# A nanobody against Immunity protein 10

The target was Immunity protein 10 from Alloalcanivorax, or possibly one domain of it, and the binder was a nanobody. Every structure and outcome described here came from computation, and none was measured at the bench.

Target sequence: MNATRVTFHARSVVLDHPEGFCYLLGFADDPENPERYLVLQRDFEALEAVEEAPGYYLEWCDPEHGGWGGVDTVTQTADALTLTFEAAVGEMLGLRCLTITFDAGGVDDATLSARLERMFRDCGVRLSLL

Starting nanobody: QVQLQESGGGLVQAGGSLRLSCAASGSTSFIRFTGWYRQAPGKEREQVAGITNIGRTKYADSVKGRFTISRDNDTVYLQMNSLKPEDTAVYYCAALKIFVDEDDDEKYYWGQGTQVTVSS

A model of the two together, with the target as the first chain:
């Protein structure tokens, strides 16, 4: 195995950009000093001149290794979110599968589902949001 | 921990220009958004401009076309052209804490502020 399965508990969940600059989803183990975190960002409108970009920015634990696209599947269950990655991206990140857990009732399922749909719209990501 | 230091304020004639700088130090790799805000006496603090770590910008309608925000590494700049007396305020930079506790009232690291005074 050249990639890792990771599970972490998010004590901080951000479902919207606080200033409304873009779509933003953020999950971090520690809000004061995050060691494990996932950030997704997406412009409100696709840039018409840059059609080759996947449309969302992804950052796992290291801002210097952020990149565009790379999520293969996203599965939402009660109080958890599981992501898998395209092979090349998974190798680059050292991450085959990421499960993020939340406190019971800490994240509204319908709100998270809607945010995931808009984040990944038209990007070829397979979503299971029930 | 992040510290922000503003500079570049001062007194300028209407129609003139100033360039503000916001230098960040400390754990700066977690900064995903930096904004410029201003507060005039007796008024609420308002957002002037902002820039994300990936280069997206936004401006208040009152400064659009006159102010330009930009970033070079850990320093964010606000170029202010065609200044008007109504731009007189203390200008603050702020860096967003994107990961906060649900009950945390402080979403930003704030600088100390720099005074901009535009005379008629």
């Amino acid at each position: 195995m050249n990639a890792t399965r990771v599970t972490f508990h998010a004590r901080s969940v951000v479902l919207d950009h606080p200033e409304g600059f873009c779509y933003l989803l953020g999950f971090a183990d520690d809000p004061e000093n995050p060691e494990r975190y996932l950030v997704l960002q997406r412009d409100f409108e696709a840039l018409e001149a840059v059609e080759e970009a996947p449309g969302y920015y992804l950052e796992w634990c290291d801002p210097e290794h952020g990149g565009w696209g790379g999520v293969d599947t996203v599965t939402q269950t009660a109080d958890a979110l599981t992501l898998t990655f395209e092979a090349a991206v998974g190798e680059m990140l050292g991450l085959r599968c990421l499960t993020i857990t939340f406190d019971a009732g800490g994240v509204d399922d319908a709100t998270l589902s809607a945010r995931l749909e808009r984040m990944f719209r038209d990007c070829g990501v397979r979503l299971s949001l029930l | 921990q992040v510290q922000l230091q503003e500079s570049g304020g001062g007194l300028v004639q209407a129609g003139g220009s100033l360039r503000l700088s916001c230098a960040a130090s400390g754990s700066t790799s977690f900064i995903r958004f930096t904004g410029w805000y201003r507060q005039a006496p007796g008024k609420e603090r308002e957002q002037v401009a902002g820039i994300t770590n990936i280069g997206r910008t936004k401006y208040a309608d009152s400064v659009k076309g006159r102010f330009t925000i930009s970033r070079d590494n850990d320093t964010v700049y606000l170029q202010m052209n065609s200044l008007k007396p109504e731009d007189t305020a203390v200008y603050y930079c702020a860096a967003l804490k994107i990961f906060v506790d649900e009950d945390d009232d402080e979403k930003y690291y704030w600088g100390q502020g720099t005074q901009v005074t535009v005379s008629s």

Residues are numbered sequentially along each chain, without an antibody numbering scheme.

In the starting model, all three binding loops met the target. From CDR1, Phe30 lay against target Pro34 and Tyr37, while Arg32 paired with target Glu59. From CDR2, Ile54 rested on target Tyr57 and Trp68, and Arg56 formed a salt bridge with target Asp43. Binder Phe33, Gln47, Thr52 and Lys58 gathered around target Phe21. From CDR3, Phe99 sat among the target's strands, while Leu96 and Tyr108 met target Pro18 and Glu19.

Each step made one or two changes to the template, meaning the best design up to that point, and was judged against it.

## 1. Thr57→Leu/Phe99→His

With Thr57→Leu/Phe99→His, the nanobody ended up with weaker predicted binding. Thr57, in CDR2, had made no consistent contact, whereas Phe99 had filled a largely nonpolar pocket lined by target Val14, Phe27, Ala28, Pro31, Pro34, Tyr37 and Val39. The variant could not be placed reliably on the target. A smaller, more polar histidine may have suited that pocket poorly, although the leucine could also have contributed.

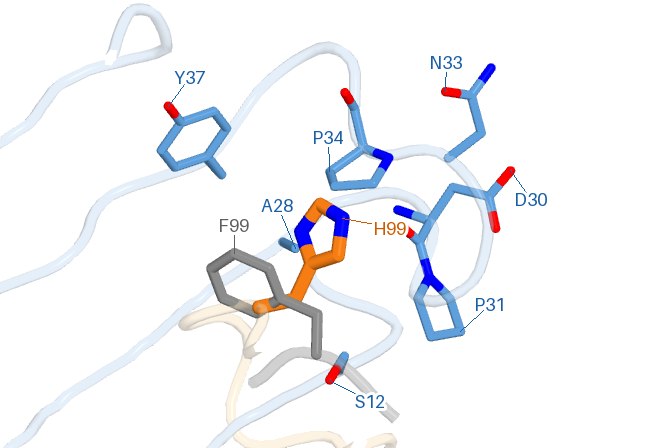
Phe99→His laid onto the template's pose near target Ala28, Pro31, Pro34 and Tyr37, with the old side chain gray, the new one orange and target residues blue. These views use one predicted model apiece and draw its polar contacts as dashes; a bond that most other predictions lack is treated as absent in the text.

## 2. Ser29→Gly

Following Ser29→Gly, the modelled complex was about equally stable. This CDR1 serine had only grazed target Pro63, and glycine did the same, suggesting that the hydroxyl contributed little. The template kept its serine.

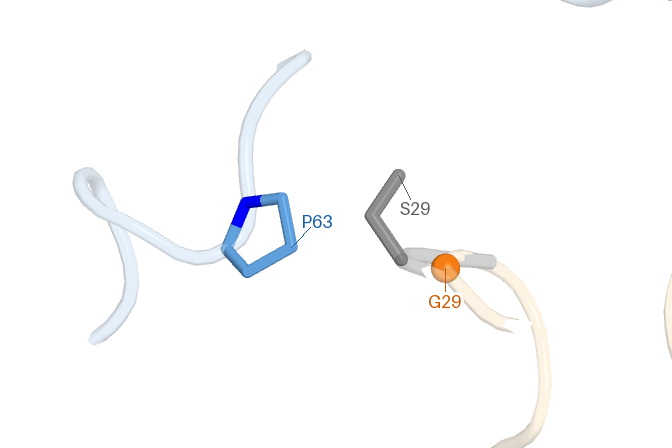
Ser29→Gly beside target Pro63.

## 3. Arg56→Asp/Lys58→Leu

Under Arg56→Asp/Lys58→Leu, affinity was predicted to decrease. In CDR2, Arg56 had paired with target Asp43 and Lys58 had leaned on target Phe21, but the variant found no dependable binding position. Aspartate would bring a negative charge toward Asp43, and leucine would remove a second positive charge beside an acidic surface. Either could have been responsible, and both changes were dropped.

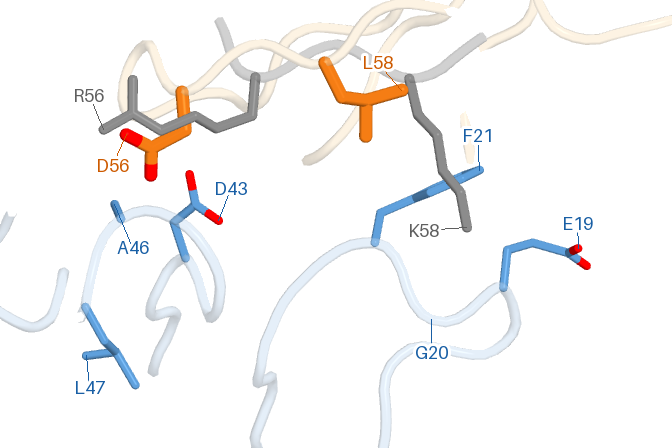
Arg56→Asp/Lys58→Leu with target Glu19, Phe21 and Asp43.

## 4. Ser29→Phe

The computed consequence of Ser29→Phe was preserved binding. The ring made fuller contact with target Pro63 than serine had, as aromatic groups often do with proline, yet brought no clear gain. Since glycine had also been tolerated, this position appeared indifferent to side-chain size. Serine stayed.

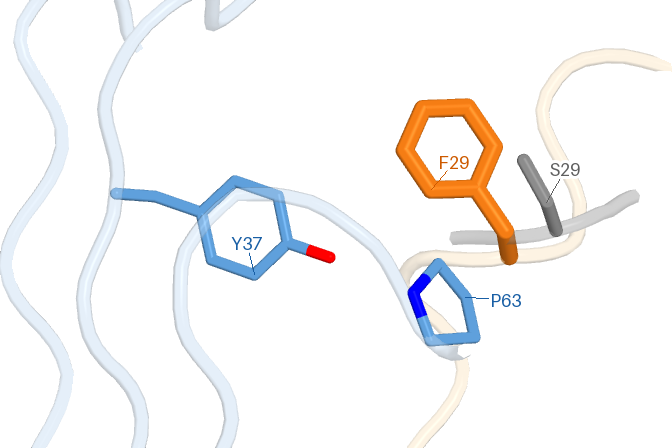
Ser29→Phe near target Tyr37 and Pro63.

## 5. Val100→Pro

The Val100→Pro variant was predicted to bind about as tightly as the template. This CDR3 valine had brushed target Ser12 and Pro31, and proline kept only the light contact with Pro31. Elsewhere, binder Arg32 gained a hydrogen bond to target Gln41, while binder Arg56 lost its salt bridge to target Asp43. These shifts may have offset each other, and the change was not adopted.

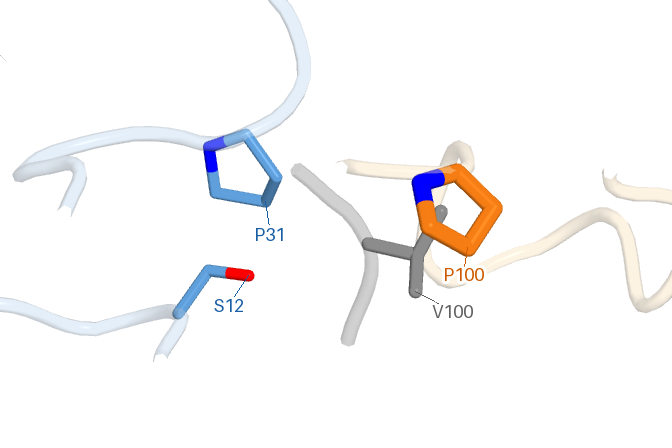
Val100→Pro beside target Ser12 and Pro31.

## 6. Arg32→Lys

For Arg32→Lys, the predicted binding outlook was positive. Arginine had offered a salt bridge to target Glu59 and a hydrogen bond to target Tyr37. Lysine kept the salt bridge and gave up the hydrogen bond, while nearby binder Ser29 settled against target Asp62. The slimmer side chain may have let CDR1 sit more comfortably without sacrificing the charge pair. This variant became the template.

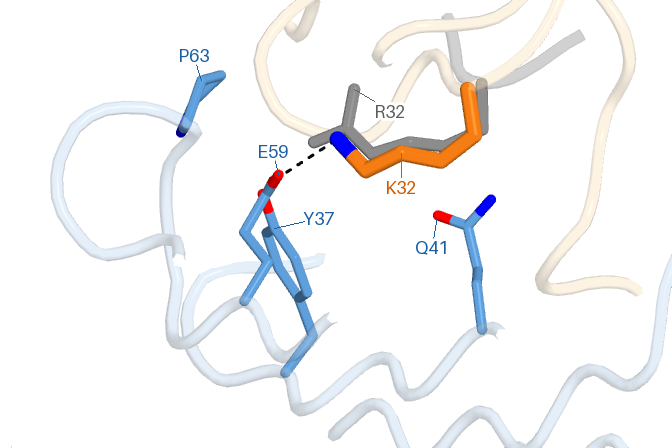
Arg32→Lys among target Tyr37, Gln41, Glu59 and Pro63.

## 7. Lys32→Ser/Phe99→Asp

As for Lys32→Ser/Phe99→Asp, the nanobody was predicted to bind far worse, and no convincing arrangement of the complex emerged. Serine could not replace the salt bridge from Lys32 to target Glu59. Aspartate in the pocket vacated by Phe99 would put a charge among nonpolar groups, which is usually costly. Two interactions were disturbed together, so their shares of the loss could not be separated.

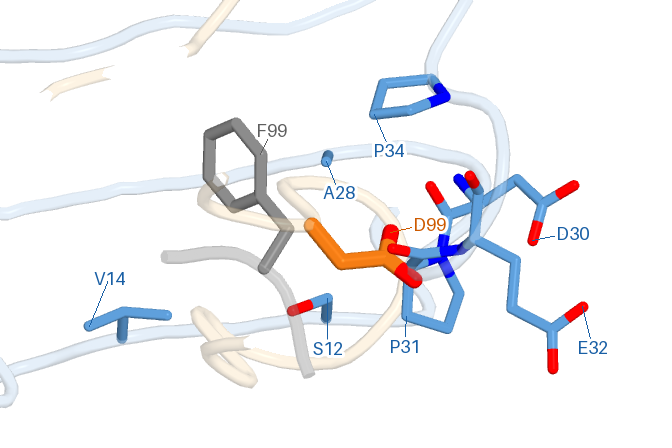
Phe99→Asp laid onto the template's pose near target Val14, Ala28, Pro31 and Pro34.

## 8. Lys58→Tyr

After Lys58→Tyr, the computed stability of the complex was essentially unchanged. Tyrosine lay against target Phe21, as lysine had, and added a hydrogen bond to that residue's backbone. Binder Ser29 meanwhile lost its contact with target Asp62. A long, uncharged side chain with a polar tip could apparently stand in here, but the template retained lysine.

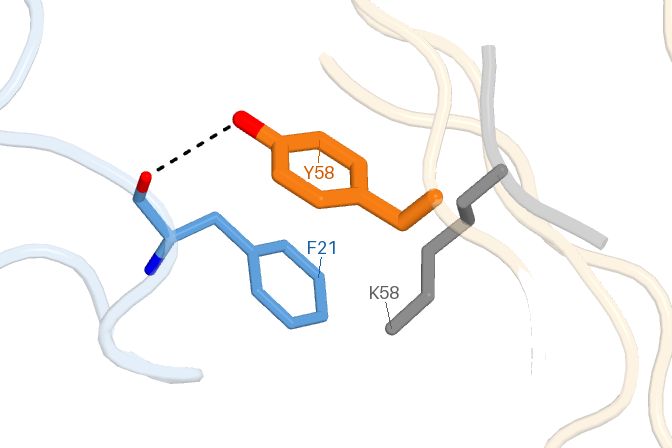
Lys58→Tyr beside target Phe21.

## 9. Asp101→Pro/Tyr108→Thr

With Asp101→Pro/Tyr108→Thr, affinity was expected to stay put. Both CDR3 positions were marginal in this template. Proline skimmed target Pro31 just as aspartate had, and threonine lost the tyrosine's faint contact with target Glu19. Binder Lys97 gained a salt bridge to target Glu32, while binder Ser29 left target Asp62. Neither change was carried forward.

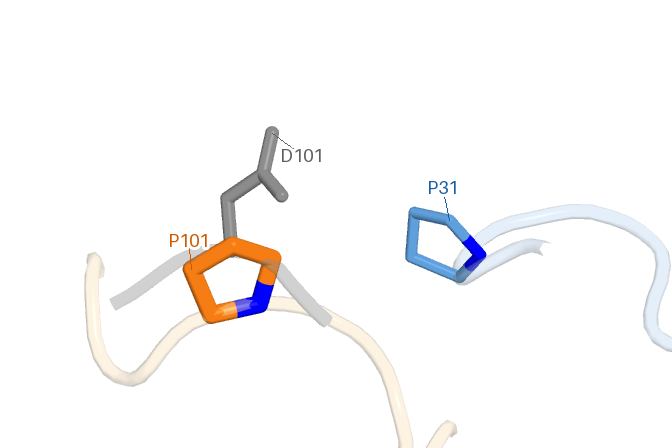
Asp101→Pro next to target Pro31.

## 10. Ile98→Pro/Tyr108→Phe

The modelled result of Ile98→Pro/Tyr108→Phe was binding much as before. Ile98 had lightly touched target Val14, Leu24 and Val39, of which proline reached only Val14. Phe108 lay more fully against target Glu19 than tyrosine had. Binder Lys97 again paired with target Glu32, and binder Phe99 lost contact with target Ser12. The small gains and losses seemed to cancel, and the template stood.

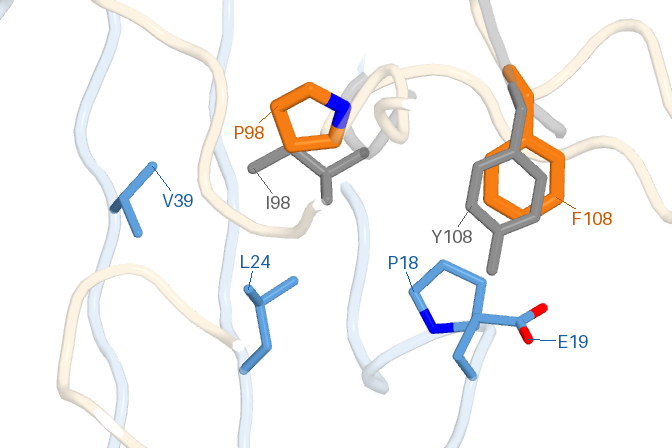
Ile98→Pro/Tyr108→Phe with target Pro18, Glu19, Leu24 and Val39.

## 11. Phe99→Leu/Tyr109→Asn

The Phe99→Leu/Tyr109→Asn variant was predicted to bind less tightly than the template. Leucine still occupied the pocket, adding contact with target Val14 and a backbone hydrogen bond to target Ser12, but it no longer reached target Pro31, Pro34 or Val39. Asn109 lost the tyrosine's slight contact with target Glu32.

Binder Ile98 and Asp101 picked up contacts with target Val39 and Pro31, respectively, while binder Ser29 lost its hold on target Tyr37 and Asp62. Leucine probably supplied suitable chemistry with too little surface, although its effect was not isolated.

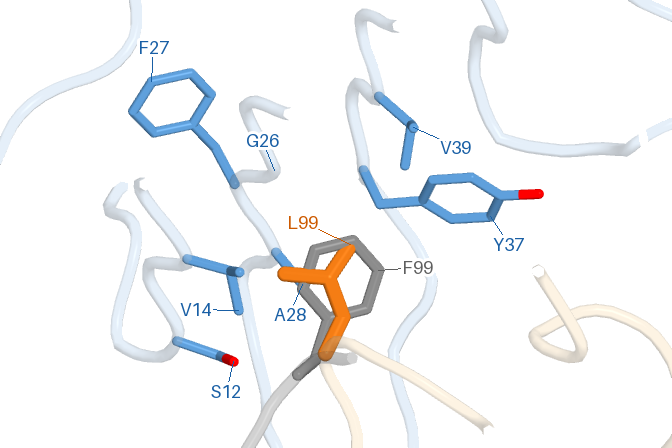
Phe99→Leu among target Ser12, Val14, Phe27, Ala28, Tyr37 and Val39.

## 12. Leu96→Ile/Phe99→Ser

For Leu96→Ile/Phe99→Ser, the computed binding outlook was strongly negative, and the variant had no well-defined position on the target. Leu96 had rested on target Pro18, a contact that isoleucine's different branching might alter. The more drastic change was serine at 99, which would leave most of the pocket empty and seemed the likelier cause.

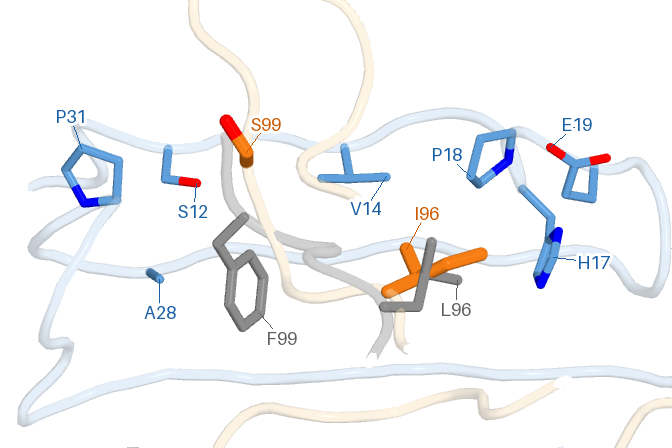
Leu96→Ile/Phe99→Ser near target Val14, Pro18, Ala28 and Pro31.

## 13. Phe99→Tyr/Asp101→Glu

Given Phe99→Tyr/Asp101→Glu, the nanobody ended up binding far worse in the prediction, again without a trustworthy placement. Asp101 had only grazed target Pro31, and glutamate preserved its charge. Tyrosine preserved the ring at 99 but added a hydroxyl, for which the pocket may have had neither room nor a partner. An effect of the longer acid could not be excluded.

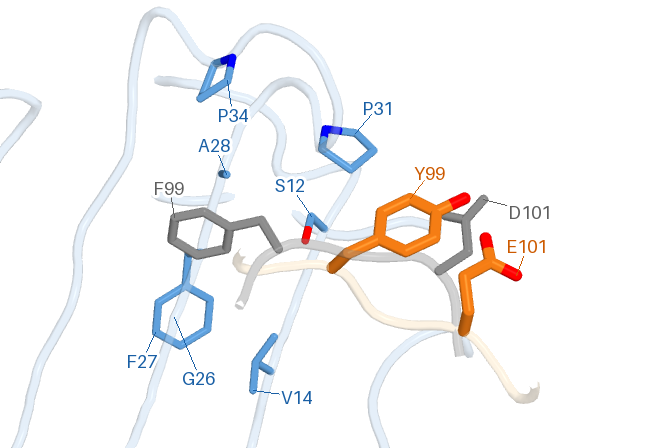
Phe99→Tyr/Asp101→Glu with target Ser12, Val14, Phe27, Pro31 and Pro34.

## 14. Val100→Pro/Tyr108→Thr

Following Val100→Pro/Tyr108→Thr, the modelled complex was far less stable, and its geometry became uncertain. Val100 had made only light contact with target Ser12 and Pro31, and Tyr108 with target Glu19, so the contacts did not explain the loss. Each change had been tolerated in a different sequence, in steps 5 and 9. Together, on this template, they may have distorted CDR3.

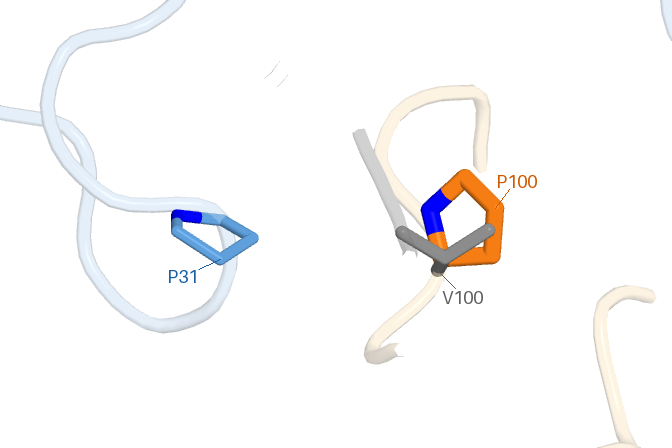
Val100→Pro beside target Pro31.

## 15. Glu102→Ala/Lys107→Arg

In the case of Glu102→Ala/Lys107→Arg, predicted affinity increased greatly. Neither original CDR3 residue had made a lasting contact with the target. Alanine made none either, and arginine merely brushed target Pro18, so direct contacts could not account for the gain.

Removing a negative charge may have eased repulsion from the acidic target, or the pair may have favored a better loop shape. Neither change was tested alone, and both entered the template.

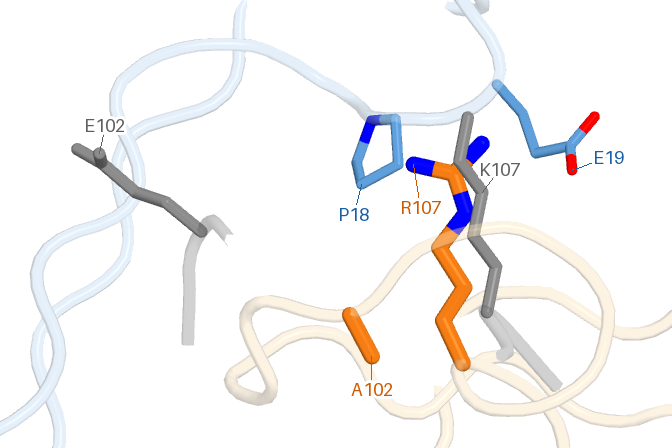
Glu102→Ala/Lys107→Arg near target Pro18 and Glu19.

## 16. Lys58→Ala

The predicted consequence of Lys58→Ala was greatly weakened binding. In the new template, Lys58 lay on target Phe21 and donated a hydrogen bond to the backbone of target Glu19. Alanine still touched Phe21 but lost that bond, and binder Gln47, in the framework, lost its own hydrogen bond to Glu19. Taken with the earlier tolerance of tyrosine, this suggested a need for reach and a hydrogen-bond donor more than for charge itself. Lysine was kept.

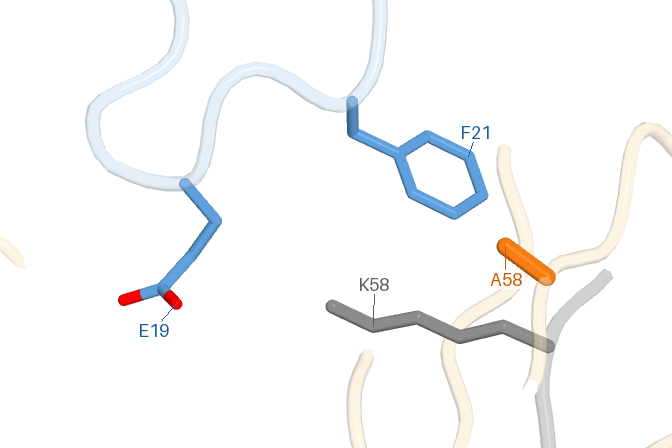
Lys58→Ala beside target Glu19 and Phe21.

## 17. Asp104→Glu/Tyr108→Thr

The Asp104→Glu/Tyr108→Thr variant was expected to bind less tightly than the template. Asp104 had stayed clear of the target, but the longer glutamate brought its negative charge close to target Glu19. Tyr108 had both rested on Glu19 and hydrogen-bonded to it in this template, and threonine did neither. A new salt bridge from binder Lys97 to target Glu32 apparently failed to compensate. Repulsion, lost contact or both could explain the result, and the pair was discarded.

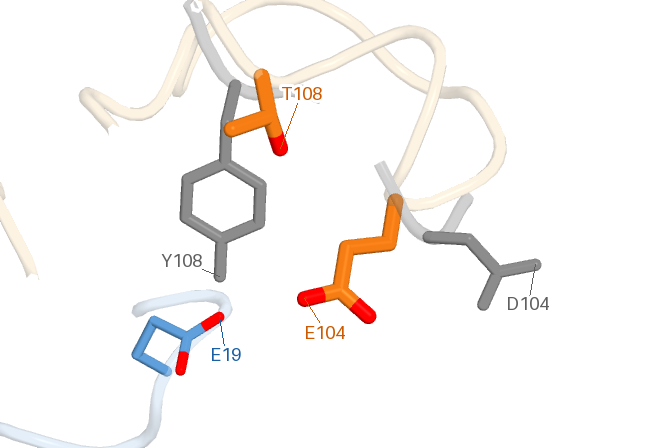
Asp104→Glu/Tyr108→Thr near target Glu19.

## The resulting design

The best design was the template from step 15, carrying Arg32→Lys/Glu102→Ala/Lys107→Arg. It was predicted to bind far better than the starting nanobody, although confidence in its modelled interface was only moderate.

Final nanobody: QVQLQESGGGLVQAGGSLRLSCAASGSTSFIKFTGWYRQAPGKEREQVAGITNIGRTKYADSVKGRFTISRDNDTVYLQMNSLKPEDTAVYYCAALKIFVDADDDERYYWGQGTQVTVSS

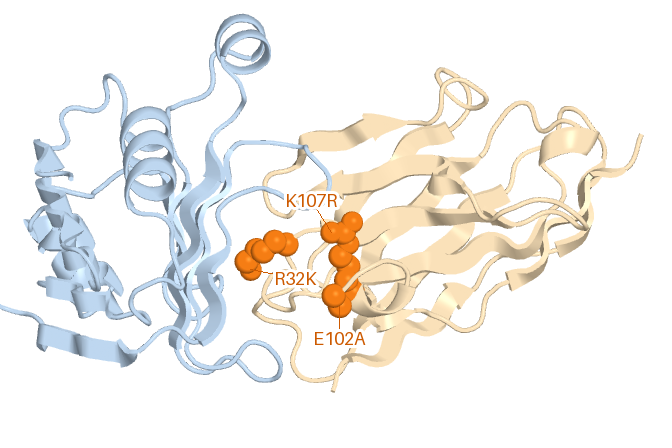
The whole final complex, with the target pale blue, the binder pale orange and the side chains that differ from the start as orange spheres.

## What the target wanted from a binder

The predictions favored phenylalanine at binder position 99, filling the pocket around target Phe27, Ala28, Pro31, Pro34, Tyr37 and Val39. Every variant that replaced it fared worse, though each also carried a second change. Binder Phe30, Phe33 and Ile54 supplied further nonpolar contact but were never varied.

Around these contacts, the models favored positive charges and hydrogen-bond donors. Lysine was preferred to arginine at binder position 32, opposite target Glu59, and binder Arg56 paired with target Asp43. Position 58 suited a long donor beside target Glu19 and Phe21, where binder Gln47 and Tyr108 added hydrogen bonds to Glu19. Ala102 and Arg107 were favored as a pair, while position 29 accepted both small and large residues.

The predictions argued against smaller or more polar residues at 99, a short side chain at 58, and acids directed toward target Asp43 or Glu19. They also warned against assuming that CDR3 changes tolerated separately would be tolerated together.